# Editing a nanobody against UPF0235 protein HT051_01075

The surface this nanobody covers on the bacterial UPF0235 protein HT051_01075 spans the start of the chain, a pair of strands joined by an acidic turn, and the C-terminal helix.

Target: MLAVRLTPKSSRDGVDGAELHGEETYLKARVRALPSEGAANKALEKLIAKWLRVPGSSVSVAQGGKSRLKQVKIDGDPEELASKIEALLAS

Starting nanobody: EVQLVESGGGLVQAGGSLGLSCSASGLPVSINNVGWYRQAPGKQREFVARILLYDKTTYADTVKGRFTISRDNAKNTVYLQMNSLKPEDTAVYYCSSRFFKSETYWGQGTLVTVSS

A model of the two together, with the target as the first chain:
Amino acid sequence: MLAVRLTPKSSRDGVDGAELHGEETYLKARVRALPSEGAANKALEKLIAKWLRVPGSSVSVAQGGKSRLKQVKIDGDPEELASKIEALLAS
Amino acid sequence: EVQLVESGGGLVQAGGSLGLSCSASGLPVSINNVGWYRQAPGKQREFVARILLYDKTTYADTVKGRFTISRDNAKNTVYLQMNSLKPEDTAVYYCSSRFFKSETYWGQGTLVTVSS
Repeated sequence: MLAVRLTPKSSRDGVDGAELHGEETYLKARVRALPSEGAANKALEKLIAKWLRVPGSSVSVAQGGKSRLKQVKIDGDPEELASKIEALLAS
Repeated sequence: EVQLVESGGGLVQAGGSLGLSCSASGLPVSINNVGWYRQAPGKQREFVARILLYDKTTYADTVKGRFTISRDNAKNTVYLQMNSLKPEDTAVYYCSSRFFKSETYWGQGTLVTVSS
């Protein structure tokens, strides 16, 4: 599960790095889609899939439907995913 | 495969110091929630220290001011410097790591014995 703080109705789609929320790490993401929960969630799934270069079908918003704090499930090898995410955040 | 390996445990006299290491493989430590926990014989495992994103640290009240957690991202290793050790600090010390809200991984533990 990947914790994400989503900003909808943005000027662009993108991942802006990571931040702490309490003692948990959240990925910061923005999407152009309006804050209607179905549209923003779908846009986030596409953004994460593109960012990680994984199939869109492997990415789903599992929790936080109408909240800006999302839990995103990503199918695949946890070690490969963690390595990709660390490398992307360092660039 | 994900592995956490603790080292640096041993026998030390009260008032002494000891440094523990947690070497991680398979997951980075740079953005993980990495912690130290300890378990004395017959007791429950208890929180000792945690290091978070941007090196934010928290400590259990019982060790605050005596223990320091730190991280070396180049070596993918987290450290626990233990000073002013007391017999009550005797325990098996476990390293833990959690990537975002994923599952928590645990090491096998390293024994620290503090003699009076």

Every structure and binding outcome here comes from a model, not an experiment. Numbering runs sequentially along each chain, not by an antibody scheme. Edited residues always belong to the binder, and each round is built on and compared with the best design so far.

## Round 1: N32->S, N33->T, L52->Y

Q: In CDR1, N32 has no lasting contact and N33 grazes target E23; in CDR2, L52 rests on target L20 and E23. Would I regret ordering these edits?

A: No, predicted binding improves, and all three stay. Y52 covers the same pair, perhaps more fully, T33 also brushes target T25, and S32 remains free. Binder F100 gains a backbone hydrogen bond with target A3, while binder V2 loses target E79. No single edit can be credited.

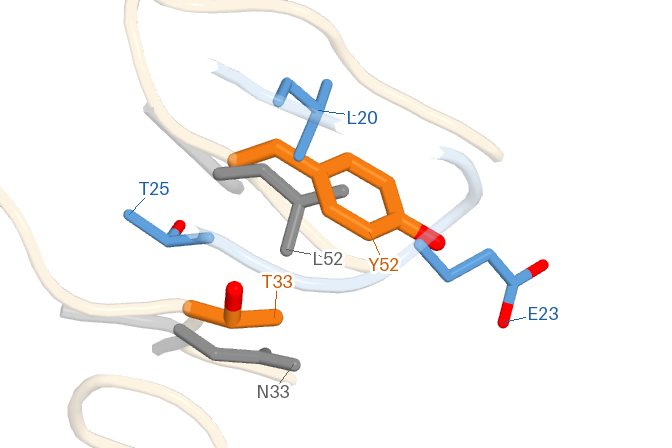
L52->Y and N33->T near target L20, E23 and T25, with old side chains gray, new ones orange and target residues blue. Dashes in these pictures mark polar contacts in a single prediction; a bond that most other predictions lack is treated as absent in the text.

## Round 2: K101->G

Q: K101 in CDR3 lies against target A3, E24, Y26 and Q71. Could glycine boost affinity?

A: Yes, the model expects a boost, and G101 is kept. Its backbone hydrogen-bonds to target E24. Shedding the long side chain may let the loop settle closer.

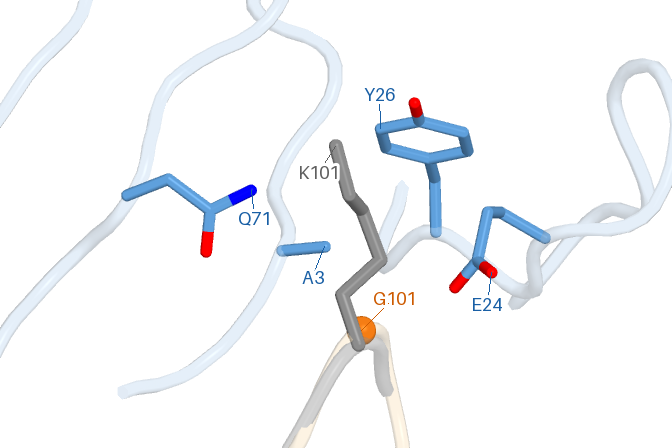
K101->G with target A3, E24, Y26 and Q71.

## Round 3: S30->N, I31->F, T58->E

Q: In CDR1, S30 hydrogen-bonds to target E86 and I31 touches target I85 and E86; T58 in CDR2 has no steady partner. What happens to binding in this variant?

A: It is predicted to rise, so all three carry forward. N30 keeps the hydrogen bond, and F31 reaches target L89 as well as E86. That hydrophobic contact may outweigh placing E58 near the like-charged target E23.

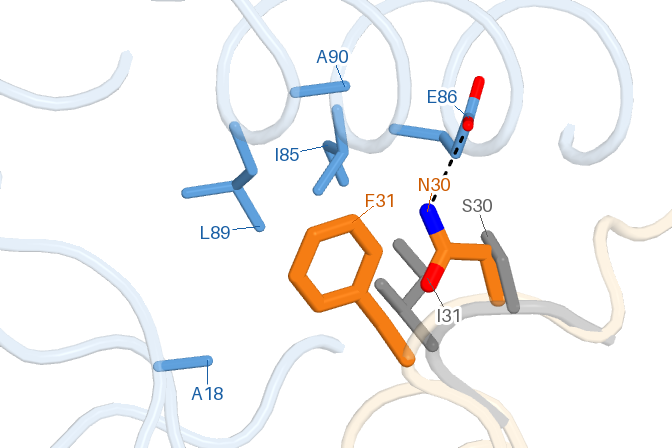
I31->F and S30->N with target A18, I85, E86 and L89.

## Round 4: F31->L, L53->I, Y54->W

Q: F31 touches target E86 and L89. In CDR2, L53 covers target A18, E19, L20 and T25, and Y54 hydrogen-bonds to the A18 backbone. Do these edits help or hurt?

A: They hurt predicted binding and are dropped. L31 keeps its partners, but I53 retains only T25, and W54 meets A18 and E19 without the hydrogen bond. Binder N30 also loses its bond to target E86. Any of these changes could contribute.

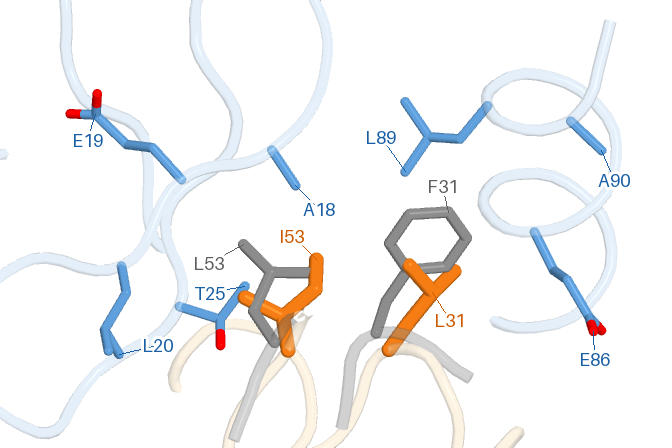
L53->I and F31->L with target A18, L20, T25, E86 and L89.

## Round 5: G26->Y, L27->E, P28->N

Q: In CDR1, G26 and L27 skim target E79 and A82 respectively, while P28 sits on target A82 and E86. Is this variant expected to keep, gain or lose binding?

A: It is expected to lose a great deal, and is discarded. N28 misses A82, E27 approaches acidic E86, and binder V2 and N30 lose hydrogen bonds to the helix. Replacing both glycine and proline may reshape the loop.

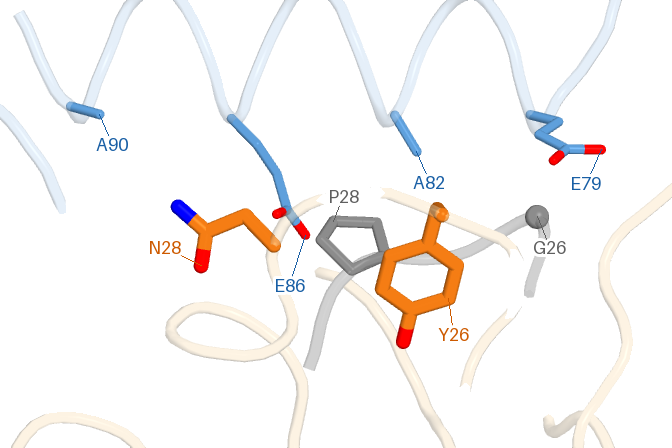
P28->N and G26->Y with target E79, A82 and E86.

## Round 6: G26->E, F100->E, G101->P

Q: G26 grazes target E79, and G101 lightly touches the target around E24. F100 in CDR3 nestles among target L2, A18, T25, Y26, L27, I85 and L89. Briefly: these edits and binding?

A: They severely impair it in the model, which finds no reliable placement, so none stays. Burying a charge in that largely hydrophobic pocket is probably costly, and proline restricts the backbone.

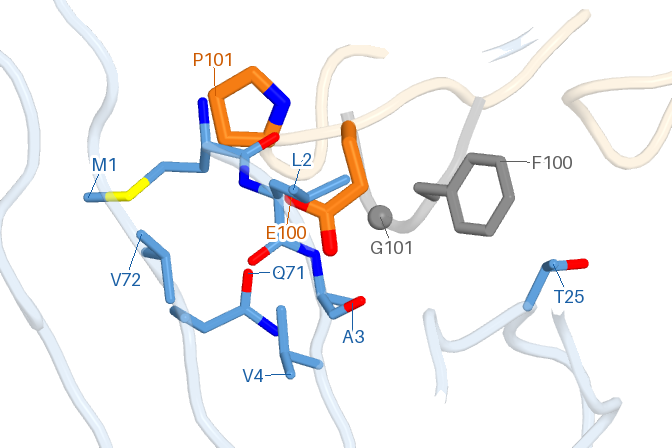
F100->E and G101->P, overlaid on the earlier pose, with target L2, A3 and T25.

## Round 7: L53->T, Y54->N, F100->W

Q: L53 and Y54 hold the target strand around A18, and F100 fills the pocket. Would I regret this order?

A: Probably: predicted binding is much worse, with no trustworthy arrangement, and the edits are dropped. Tryptophan may be too large, while threonine offers less hydrophobic surface than leucine.

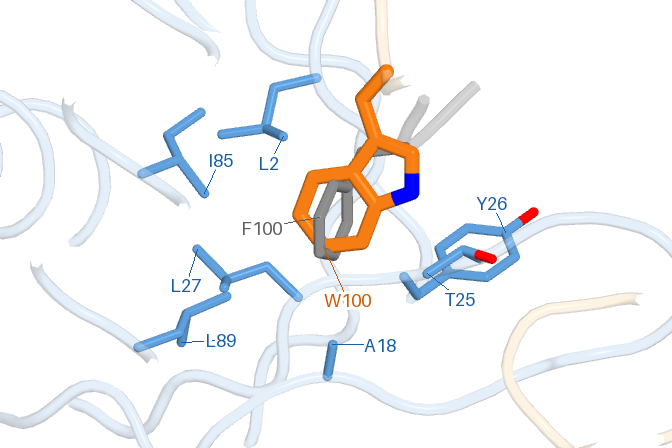
F100->W with target L2, A18, L27, I85 and L89.

## Round 8: G26->P, R98->S, F100->Q

Q: G26 brushes target E79, R98 in CDR3 forms a salt bridge with target E24, and F100 occupies the pocket. Could these edits raise affinity?

A: No, computed affinity falls sharply and the docking becomes uncertain, so they are rejected. Serine cannot form the salt bridge, and polar glutamine likely suits the pocket poorly.

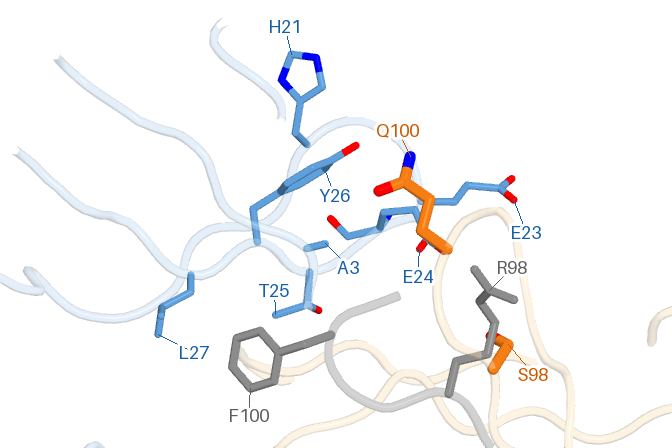
F100->Q and R98->S, overlaid on the earlier pose, with target E24, T25, Y26 and L27.

## Round 9: G26->Y, F99->M, S102->F

Q: G26 skims target E79. In CDR3, F99 leans on target A82 and I85, and S102 just reaches target M1. What happens to binding?

A: It drops steeply in the prediction, and nothing is kept. F102 gains target M1, L2, L81, A82 and I85, but M99 loses I85 and binder Y26 has no steady partner. Binder E1 loses its bond to target E79, and binder L53 leaves target L20 and T25. These losses may outweigh the gain.

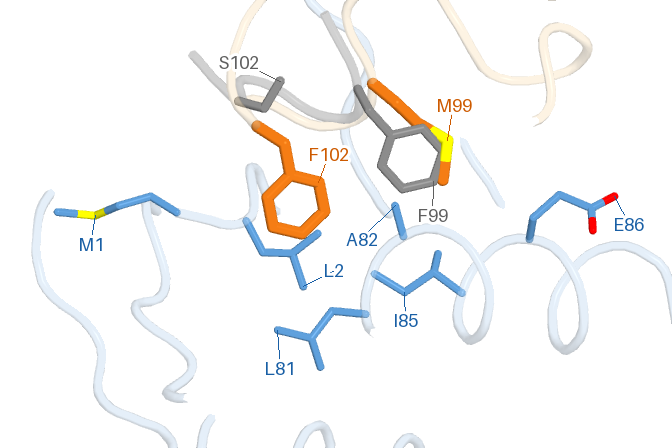
S102->F and F99->M with target M1, L2, L81, A82 and I85.

## Round 10: Y54->K

Q: Y54 hydrogen-bonds to the backbone of target A18. Does lysine help or hurt?

A: Neither: modelled binding is about level, and tyrosine stays. K54 makes no lasting contact, suggesting that the hydrogen bond contributes little.

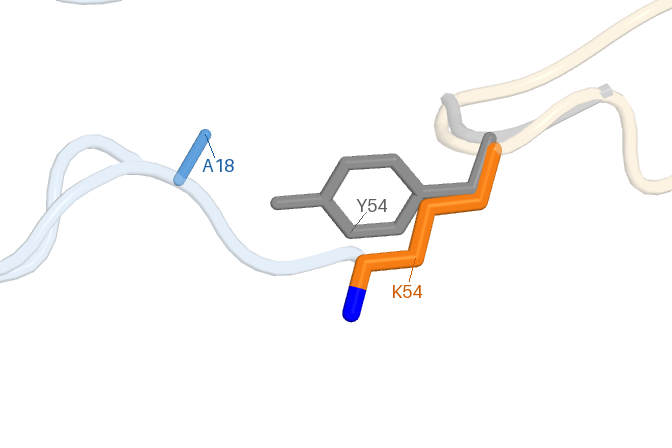
Y54->K beside target A18.

## Round 11: P28->W, T33->H, Y54->V

Q: P28 rests on target A82 and E86, T33 grazes target E23 and T25, and Y54 bonds to target A18. Should this variant keep, gain or lose binding?

A: It is predicted to lose heavily, with no dependable complex, and is set aside. Since position 54 tolerates lysine, the bulkier CDR1 residues are the likelier cause.

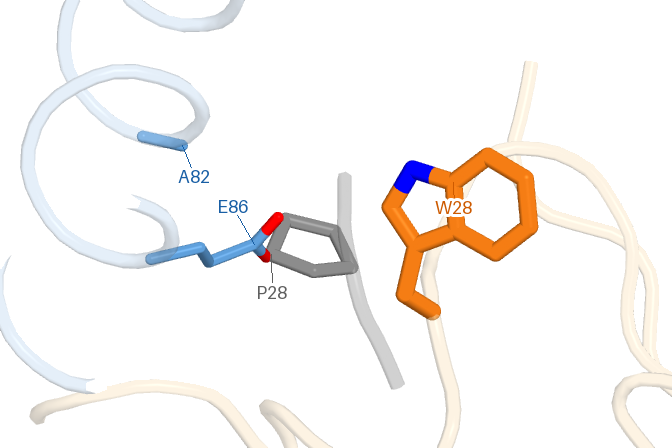
P28->W with target A82 and E86.

## Round 12: G26->N, Y54->H, S102->F

Q: G26 and S102 only brush target E79 and M1 respectively, and Y54 bonds to target A18. Briefly: these edits and binding?

A: They improve predicted binding, and all are adopted. N26 settles against E79, and H54 merely grazes A18. F102 makes a backbone hydrogen bond with M1 and contacts target M1, L2, P78, L81, A82 and I85. Binder F31 and T33 gain hydrogen bonds to target T25 and E23. Covering the hydrophobic patch plausibly helps, which would shift suspicion in round 9 to the other two edits.

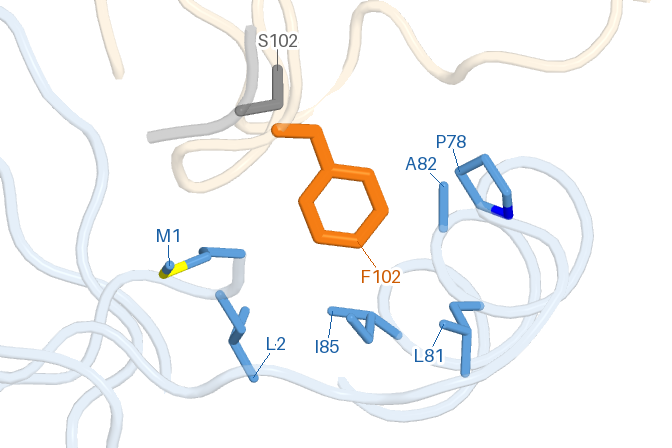
S102->F with target M1, L2, P78, L81, A82 and I85.

## Round 13: F31->L

Q: F31 now touches target A18, E86 and L89, and its backbone bonds to target T25. Would I regret ordering leucine?

A: Probably; predicted binding worsens, so F31 stays. L31 keeps E86 and L89 but loses A18 and the hydrogen bond. The larger ring seems to bridge helix and strands better.

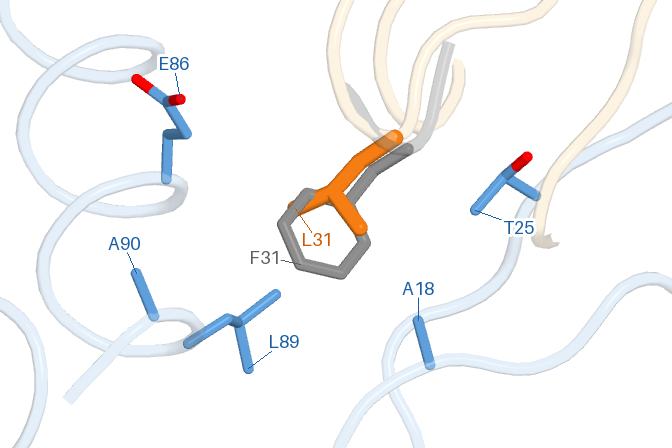
F31->L with target A18, T25, E86 and L89.

## Round 14: P28->W, F100->L, G101->H

Q: P28 sits on the target helix, F100 fills the pocket, and G101 bonds to target E24. Could these edits strengthen binding?

A: No, the model expects far weaker binding and cannot place the nanobody with confidence, so they are dropped. Leucine may underfill the pocket, while tryptophan and histidine may crowd their sites.

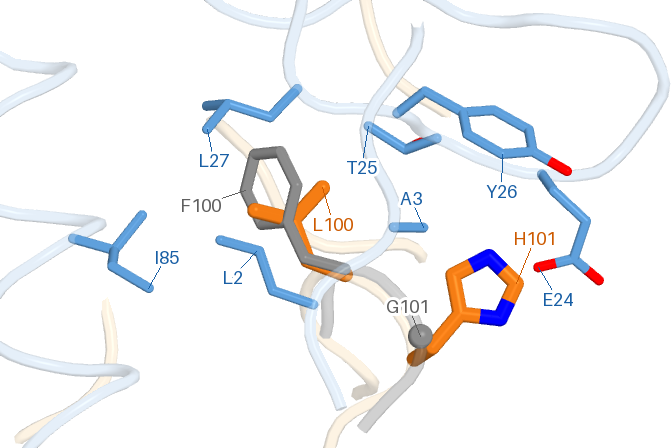
F100->L and G101->H with target L2, A3, E24, L27 and I85.

## Round 15: F99->L, F100->Y, F102->D

Q: F99 touches target A82, I85 and E86, F100 holds the pocket, and F102 covers the patch beside target M1. What happens to binding?

A: Predicted binding plunges, leaving no credible pose, and the phenylalanines stay. A charge on the patch and a hydroxyl in the pocket could both be hard to bury.

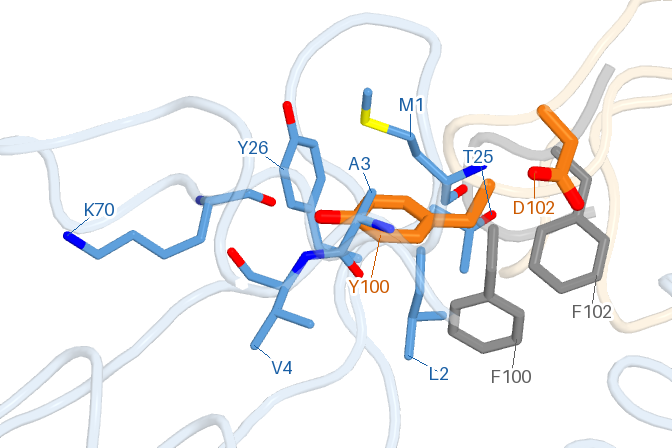
F100->Y and F102->D, overlaid on the earlier pose, with target M1, L2, A3 and Y26.

## Round 16: H54->L, F99->M, F102->W

Q: H54 grazes target A18, while F99 and F102 share target A82 and I85. Do these edits help or hurt?

A: They hurt greatly in the model, which settles on no reliable complex, and are discarded. All the new residues are hydrophobic, so shape may be the problem.

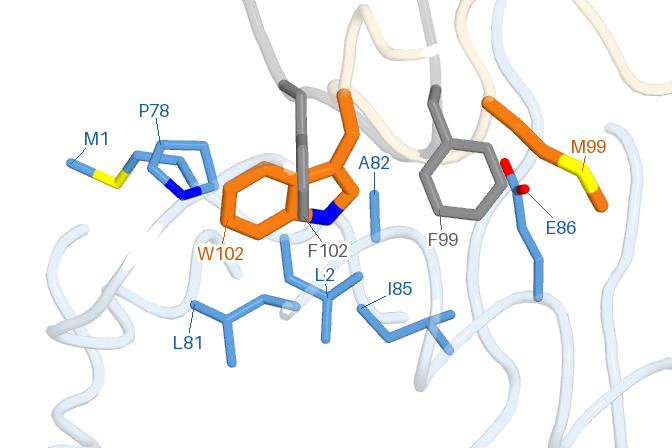
F102->W and F99->M with target M1, L2, A82, I85 and E86.

## Round 17: F102->V

Q: F102 spans target M1, L2 and the helix from P78 to I85. With valine, is binding expected to hold, grow or fall?

A: It is expected to fall drastically, with no convincing placement, so F102 stays. Valine is probably too short to span the patch. Serine is tolerated here in earlier designs, however, so lost contacts alone do not explain the severity.

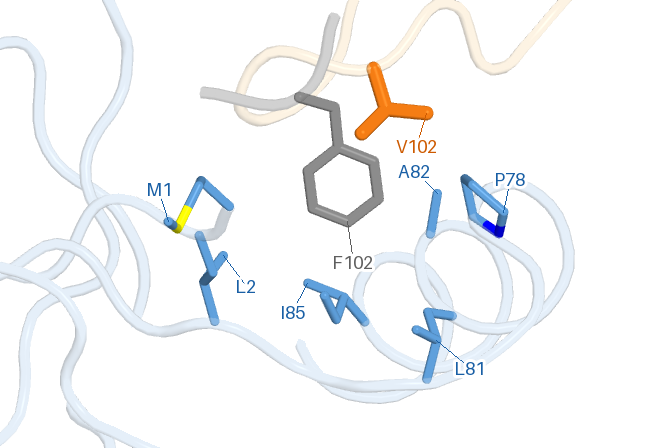
F102->V with target M1, L2, P78, L81, A82 and I85.

## What this target wants

The best design overall comes from round 12. It carries the edits of rounds 1, 2, 3 and 12, and is predicted to bind far better than the start.

Final nanobody: EVQLVESGGGLVQAGGSLGLSCSASNLPVNFSTVGWYRQAPGKQREFVARIYLHDKTEYADTVKGRFTISRDNAKNTVYLQMNSLKPEDTAVYYCSSRFFGFETYWGQGTLVTVSS

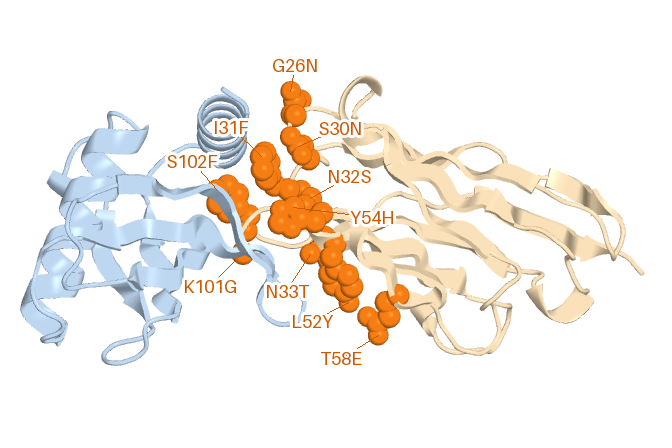
The final complex, with the target pale blue, the binder pale orange and side chains that differ from the start as orange spheres.

The predictions favor phenylalanines on the target's hydrophobic surface: binder F100 in the pocket between strands and helix, F99 along the helix, F102 beside target M1 and L2, and F31 between target A18 and L89. Single edits support F31 and F102, and glycine over lysine at binder 101. Every variant replacing F99 or F100 fares far worse, though always with other edits present.

Around this core, the favored design pairs binder R50 and R98 with target E23 and E24, lays Y52 and L53 over target L20, and sets N26, P28 and N30 against the helix. Binder position 54 appears more forgiving. The predictions discourage shrinking or enlarging the phenylalanines, putting polar or charged groups in their place, and adding bulky aromatics at binder positions 26 and 28.